# Side-chain substitutions in a nanobody designed against bacterial cysteine dioxygenase type I

The target is a bacterial cysteine dioxygenase type I.

Target sequence: MEPMDANTSHEHLSGNAVTWPAELDALRADPRHHRLLFENEIVRVLDTLIQPGDITELHTHCFAAALYVVSWSDFIRYDEKGNVILDSRSLSKTPEPNTALWTSAIDPHRLRNVGTAPLHIISTELKLYHETV

Starting nanobody, numbered sequentially along the chain: QVQLQESGGGLVQAGGSLRLSCAGSGRNSRYMSRAWFRQAPGKEREFVSSISYSGRSTVYRDSVKGRFTIARDNAANAVYLQMNSLKPEDTAVYYCAAEIPEFDYYYWGQGTQVTVSS

The predicted pose of the binder on its target:
């Protein structure tokens, strides 16, 4: 544990995050596949559901998040130029339903469900404040 | 499969500089967020810095911000950590890691030793 101020012994991170245009946020850019479940000043909880064969609009997730996997399906992720940047079918591990994962913020992308099951994930996004010491 | 190889470690006096490199190879490694972690003897591995695959978003551990700079060259499939104003407490094995979003840091290099003498 790194040293902290008198209030807590917390590990703090800081960085130069790029602020993407607000219209690219998942809720605004791709409301067909992203639904807001809860929000306060600390977290934003999204319900992401992408049916087999569907592809999202170009969008970003500007916060890191804890993910709960309701249902997993294989996907292809494309960057803003249309390049394939990940094909999940090539990975040796597949998340199981009812497990949790972590993700960093994701730059603008499209996601296509190429599997036979819904891709269904609940994400708790962290609306972080960085404490600089 | 993705493979990561660190280089550029060594022995340096306090106040000095080193530049670490992380060469990536394998399918789609150029499209992964990259990070540097470090581990000192007897301590837990700790996050140092990360950079998104586009290069536009970076994160630093507070204790290195202003002294360390992460950068990437996607044409070379490489990530760099410029370490300035090095301190003895920066002594550690430094690891390069690549993240697959929704899969955490999935691929790891073998590490390169950095030793900062007082």

All structures and binding outcomes described here are computational estimates, and none has been measured.

## 1. N28→Y

The CDR1 substitution N28→Y gives a far better predicted binder and becomes the incumbent. The starting design has no reliably modelled position on the target, whereas Y28 lies against target V84, I85, L86 and D87. A broad aromatic ring plausibly suits this largely hydrophobic stretch better than a small polar amide.

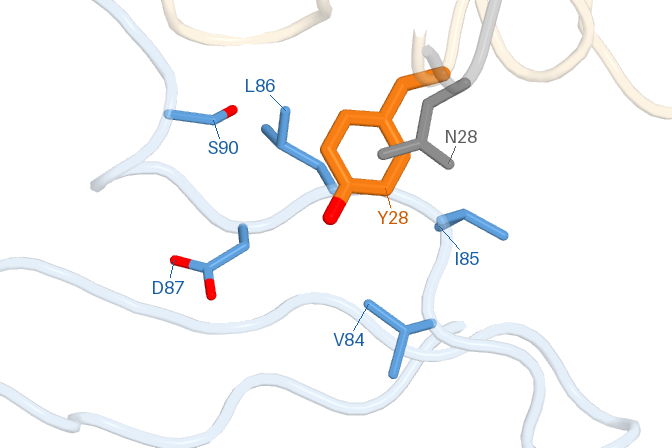
N28→Y beside target V84–D87 and S90, with the old side chain gray, the new one orange and target residues blue. Only one of the repeated predictions is pictured each time, with dashes for its possible hydrogen bonds; the text counts only contacts that most of the models share.

## 2. Y28→R/S54→T/D104→N

The calculation strongly disfavors Y28→R/S54→T/D104→N, and no dependable pose remains. In the incumbent, Y28 covers target V84–D87, S54 touches target W20 and hydrogen-bonds to target D107, and D104 rests on target L101. Losing the ring is a likely cause, though the substitutions cannot be separated.

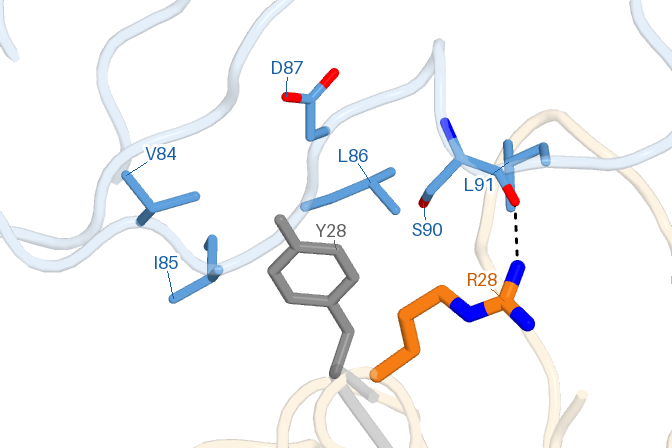
Y28→R with target V84–D87, S90 and L91.

## 3. Y31→W

Y31→W, in CDR1, is expected to hurt. Tryptophan meets target I85 just as tyrosine does, but the pose shifts. The larger ring may not fit the original arrangement, although the contact itself does not explain the loss.

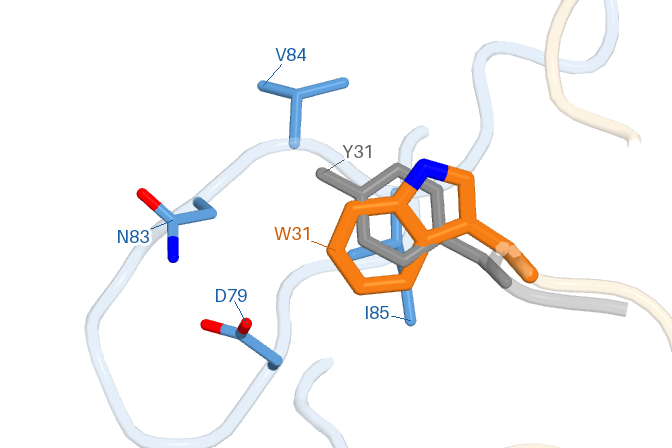
Y31→W with target D79, N83, V84 and I85.

## 4. Y31→M/S54→N

With Y31→M/S54→N, the nanobody is a much poorer predicted binder and cannot be placed with confidence. The pair alters both the ring against target I85 and the serine bonded to target D107, so either could be responsible.

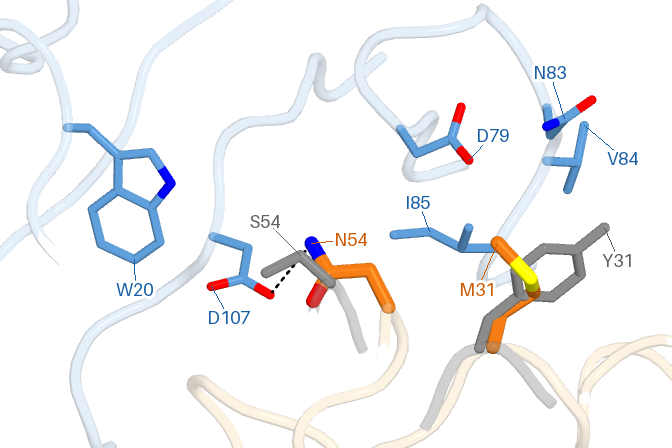
Y31→M/S54→N with target W20, D79, I85 and D107.

## 5. Y53→F/T58→I/Y105→N

Y53→F/T58→I/Y105→N is computed to be unfavorable. Y53 hydrogen-bonds to target D79 and, through its backbone, to target D107, while F53 only grazes D107. Binder position 58 keeps its backbone bond to target N16, and position 105 has no lasting contact in either form. The missing tyrosine hydroxyl is thus the likeliest cause, though it is not tested alone.

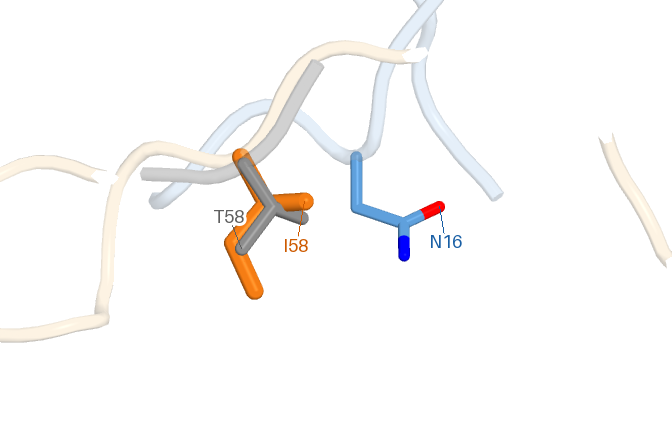
T58→I beside target N16.

## 6. Y28→Q

Y28→Q is expected to hurt considerably. Of the target stretch that tyrosine covers, glutamine retains only L86. Binder S54 also leaves target W20, and binder D104 leaves target L101, which a new hydrogen bond from T58 to target N16 does not offset. The ring appears to steady the interface beyond its own patch.

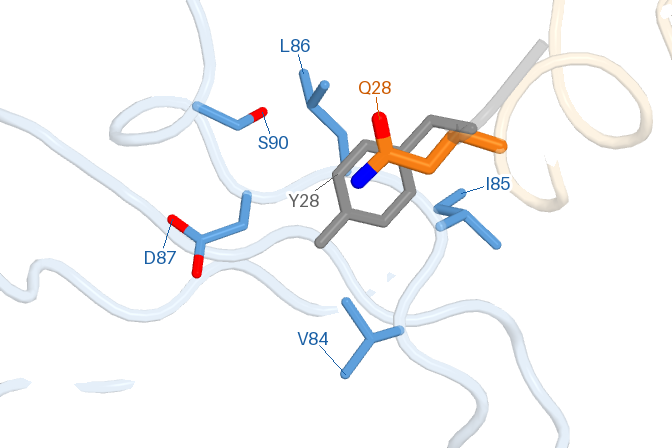
Y28→Q with target V84–D87 and S90.

## 7. P101→T

The CDR3 substitution P101→T yields a much poorer predicted binder, with no trustworthy pose. Proline sits against target I106 and accepts a backbone hydrogen bond from target R77. Threonine could make that bond too, so a change in the shape of this loop may be the explanation.

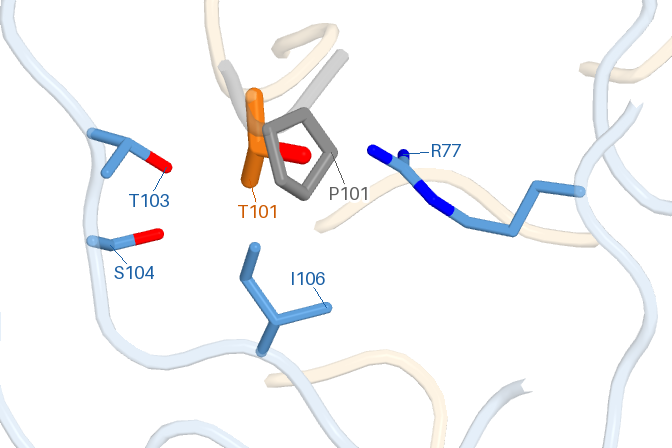
P101→T with target R77, T103, S104 and I106.

## 8. E102→Q

E102→Q leaves predicted binding essentially unchanged, and the incumbent stays. Glutamine keeps the contacts with target L67, T103 and I106 and the backbone bond to T103, while the salt bridge to target R77 becomes a hydrogen bond. The negative charge therefore seems dispensable.

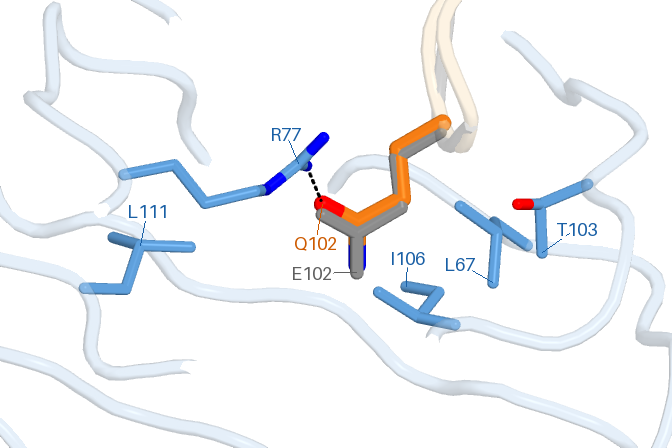
E102→Q with target L67, R77, T103, I106 and L111.

## 9. Y53→D/V59→T/P101→L

Y53→D/V59→T/P101→L is strongly disfavored by the calculation, and the pose becomes uncertain. V59 only brushes the target, so the other substitutions are more suspect. Aspartate at binder position 53 would bring negative charge near target D79 and D107, and leucine replaces the proline beside target R77 and I106.

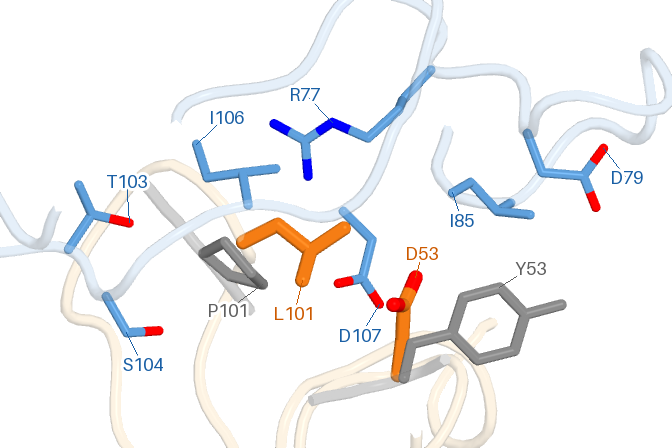
Y53→D/P101→L with target R77, D79, I106 and D107.

## 10. Y28→I

Y28→I is computed to be highly unfavorable, leaving no reliable placement. Taken with the glutamine result, this suggests that target V84–D87 calls for the reach and flat face of a ring, and that hydrophobicity alone is insufficient.

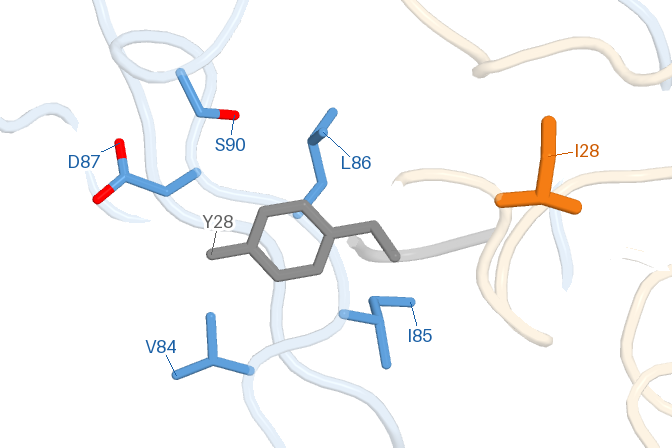
Y28→I, laid onto the earlier design's pose, with target V84–D87 and S90.

## 11. I100→V/P101→S

I100→V/P101→S makes a poorer predicted binder. The shorter valine keeps target L91 but loses L86. Serine lacks proline's contact with target I106 and its backbone bond to R77, only skimming R77, T103 and S104. Binder D62 also parts from target H12. Both substitutions thin the interface, and neither can be singled out.

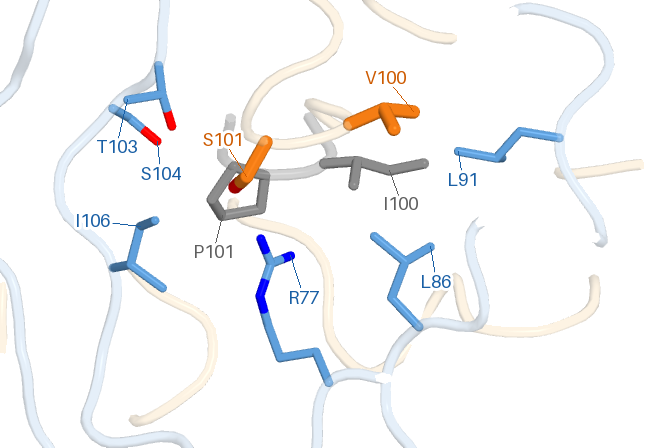
I100→V/P101→S with target R77, L86, L91 and I106.

## 12. Y31→V/E102→L/Y107→D

Y31→V/E102→L/Y107→D is expected to hurt badly, and no credible pose emerges. It removes the ring against target I85, takes away a polar partner of target R77, and puts a charge where Y107 lightly meets target L91. Their separate effects are unknown.

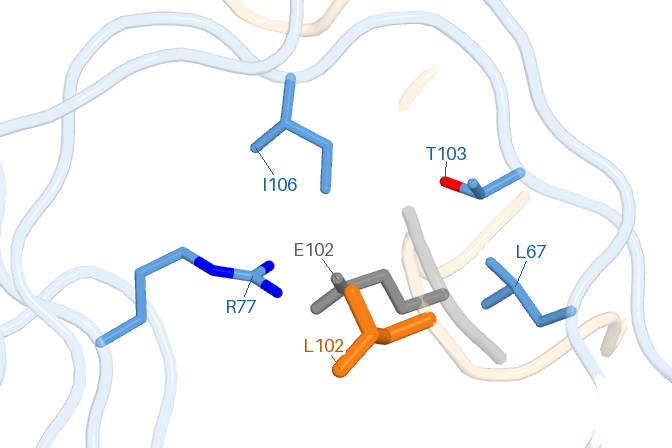
E102→L with target L67, R77, T103 and I106.

## 13. S57→I/T58→I

The calculation favors the CDR2 pair S57→I/T58→I, which joins Y28 in the incumbent. S57 hardly reaches target V18, but I57 nestles against target V18, A105, I106 and D107, plausibly burying nonpolar surface that serine leaves open. I58 gives up the backbone bond to target N16 and keeps only faint contacts. Elsewhere, binder Y53 settles against target D79, and S54 loses target W20.

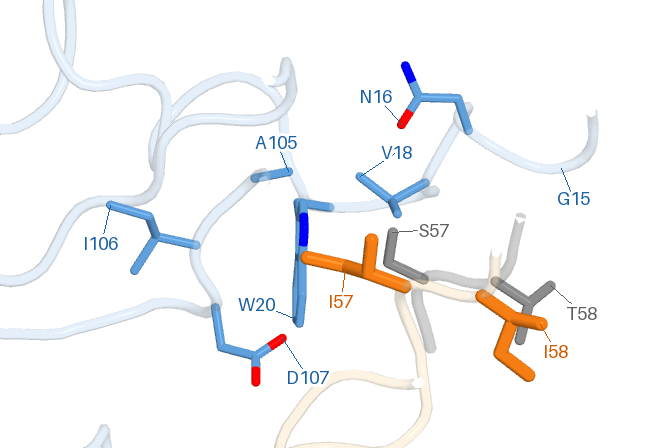
S57→I/T58→I with target N16, V18 and A105–D107.

## 14. D104→K

D104→K is computed to be unfavorable. The side chain moves from target L101 to W102, and neighboring CDR3 contacts disappear: binder P101 with target R77, E102 with target I106, and F103 with target F75. The long, positively charged lysine appears to unsettle the loop.

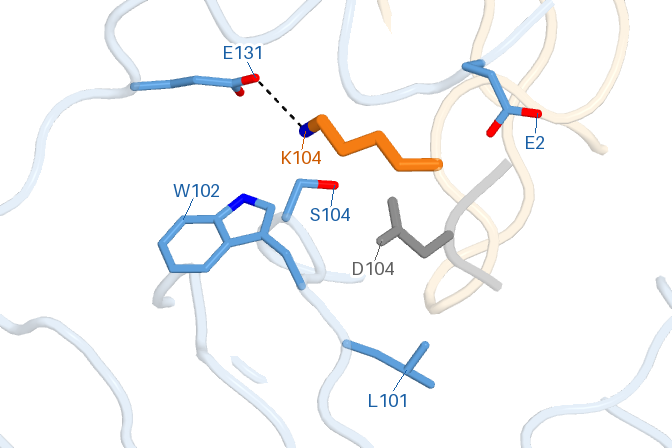
D104→K with target E2, L101, W102, S104 and E131.

## 15. E102→G/F103→V/D104→G

E102→G/F103→V/D104→G gives a better predicted binder and is carried forward. G102 loses glutamate's side-chain contacts, including the salt bridge to target R77, but keeps the backbone bond to target T103. V103 retains target W72, F75 and L91 while releasing T94 and P95, and G104 makes only glancing contacts. Binder I100 also leaves target L91.

In exchange, binder E99 hydrogen-bonds to the backbone of target S104, and Y105 meets target L91 and bonds to the backbone of K93. A slimmer, more flexible loop may let these flanking residues settle, but no single substitution can be credited.

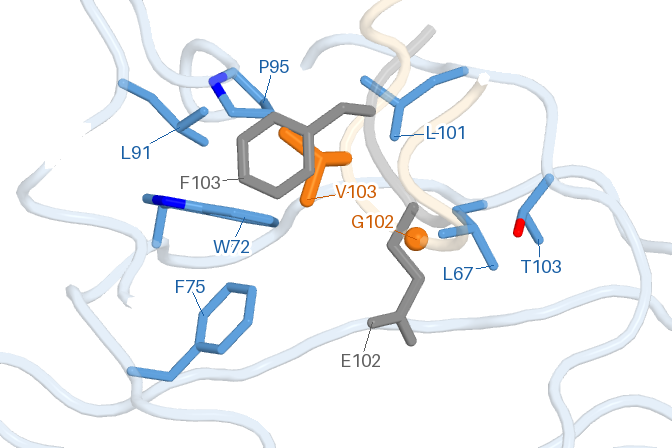
E102→G/F103→V with target L67, W72, F75, L91 and T103.

## 16. S54→I/V59→A

S54→I/V59→A is computed to be about neutral and is not kept. I54 loses the side-chain hydrogen bond to target D107, retains the backbone bond and gains target W20, while position 59 stays marginal. The pose shifts, binder S33 and R56 gain bonds to target S104 and T19, and Y106 leaves target M4. These changes may cancel, and the serine hydroxyl seems replaceable here.

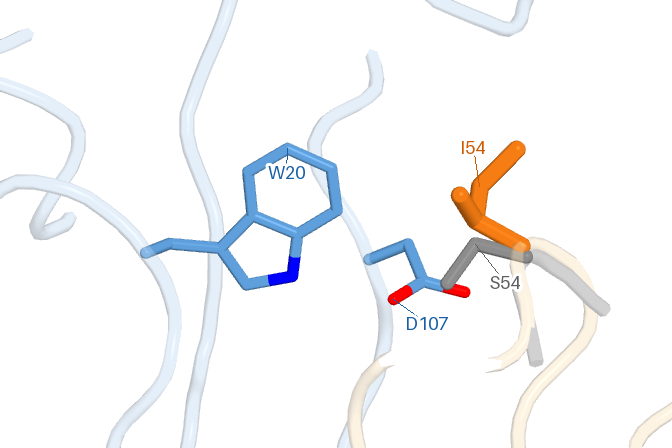
S54→I with target W20 and D107.

## 17. I100→Q/P101→E

I100→Q/P101→E is expected neither to help nor to hurt, so the incumbent stands. Q100 still rests on target L86, and E101 preserves both the backbone bond to target R77 and the contact with I106. Proline is thus not indispensable, perhaps because the remodelled loop is more tolerant or because glutamate suits the neighborhood of an arginine.

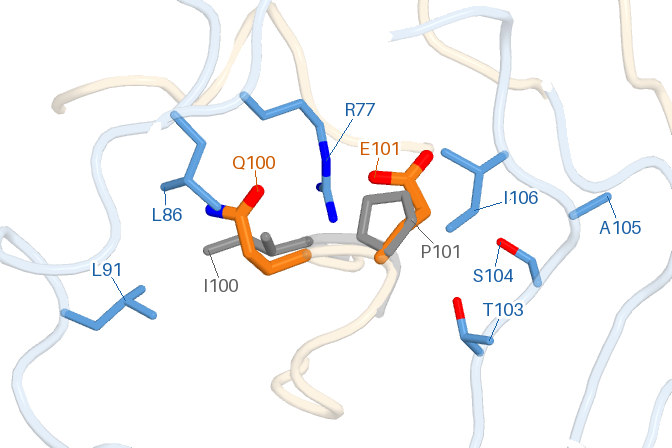
I100→Q/P101→E with target R77, L86, L91 and I106.

## 18. I58→T

The reversion I58→T makes no appreciable difference to predicted binding and is not adopted. The backbone bond to target N16 returns, and binder S33 gains a bond to target S104. Since either residue serves at position 58, the gain in step 13 probably comes from I57.

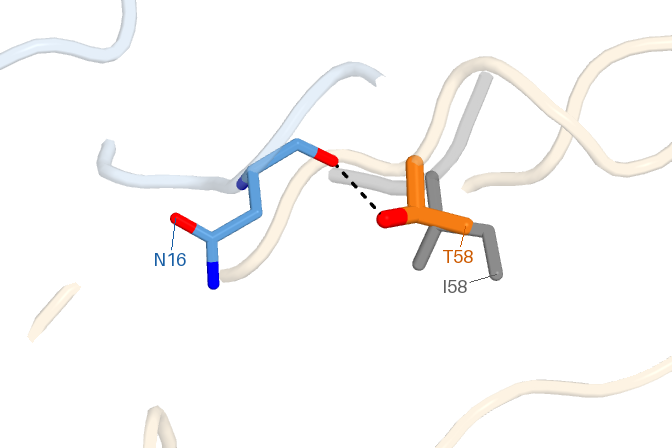
I58→T beside target N16.

## The final design and what the target favors

The best design is the incumbent from step 15, carrying N28→Y/S57→I/T58→I/E102→G/F103→V/D104→G. It is a far better predicted binder than the start, with a confidently modelled interface.

Final sequence: QVQLQESGGGLVQAGGSLRLSCAGSGRYSRYMSRAWFRQAPGKEREFVSSISYSGRIIVYRDSVKGRFTIARDNAANAVYLQMNSLKPEDTAVYYCAAEIPGVGYYYWGQGTQVTVSS

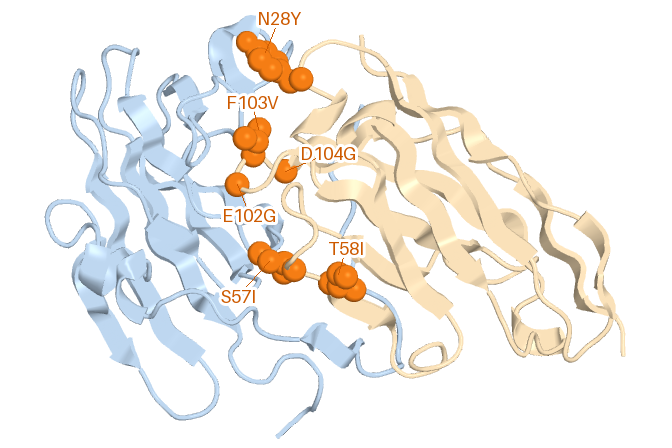
The whole final complex, with the target pale blue, the binder pale orange and side chains that differ from the start as orange spheres.

The predictions most clearly favor tyrosine at binder position 28, over target I85 and L86, with another at 31 against I85. In CDR2 they favor a hydrophobic side chain at 57, against target V18 and A105, and apparently tyrosine at 53, bonded to target D79. Binder residues 52–54 hydrogen-bond to target D107, while position 58 accepts threonine or isoleucine. Framework residues F47 and Y60–D62 add contacts with target E11–S14, though their importance is untested.

In CDR3, the calculation favors a compact glycine–valine–glycine segment at 102–104, with the valine against target W72, F75 and L91, flanked by hydrogen bonds from E99 and Y105. Backbone bonds from binder positions 101 and 102 to target R77 and T103 persist in the favored designs, whereas the salt bridge to R77 is expendable.

The predictions argue against glutamine or isoleucine at binder position 28, tryptophan at 31, threonine at 101 and lysine at 104. Arginine at 28 and the loss of tyrosine at 31 or 53 to smaller side chains also look risky, although that evidence comes only from combined substitutions.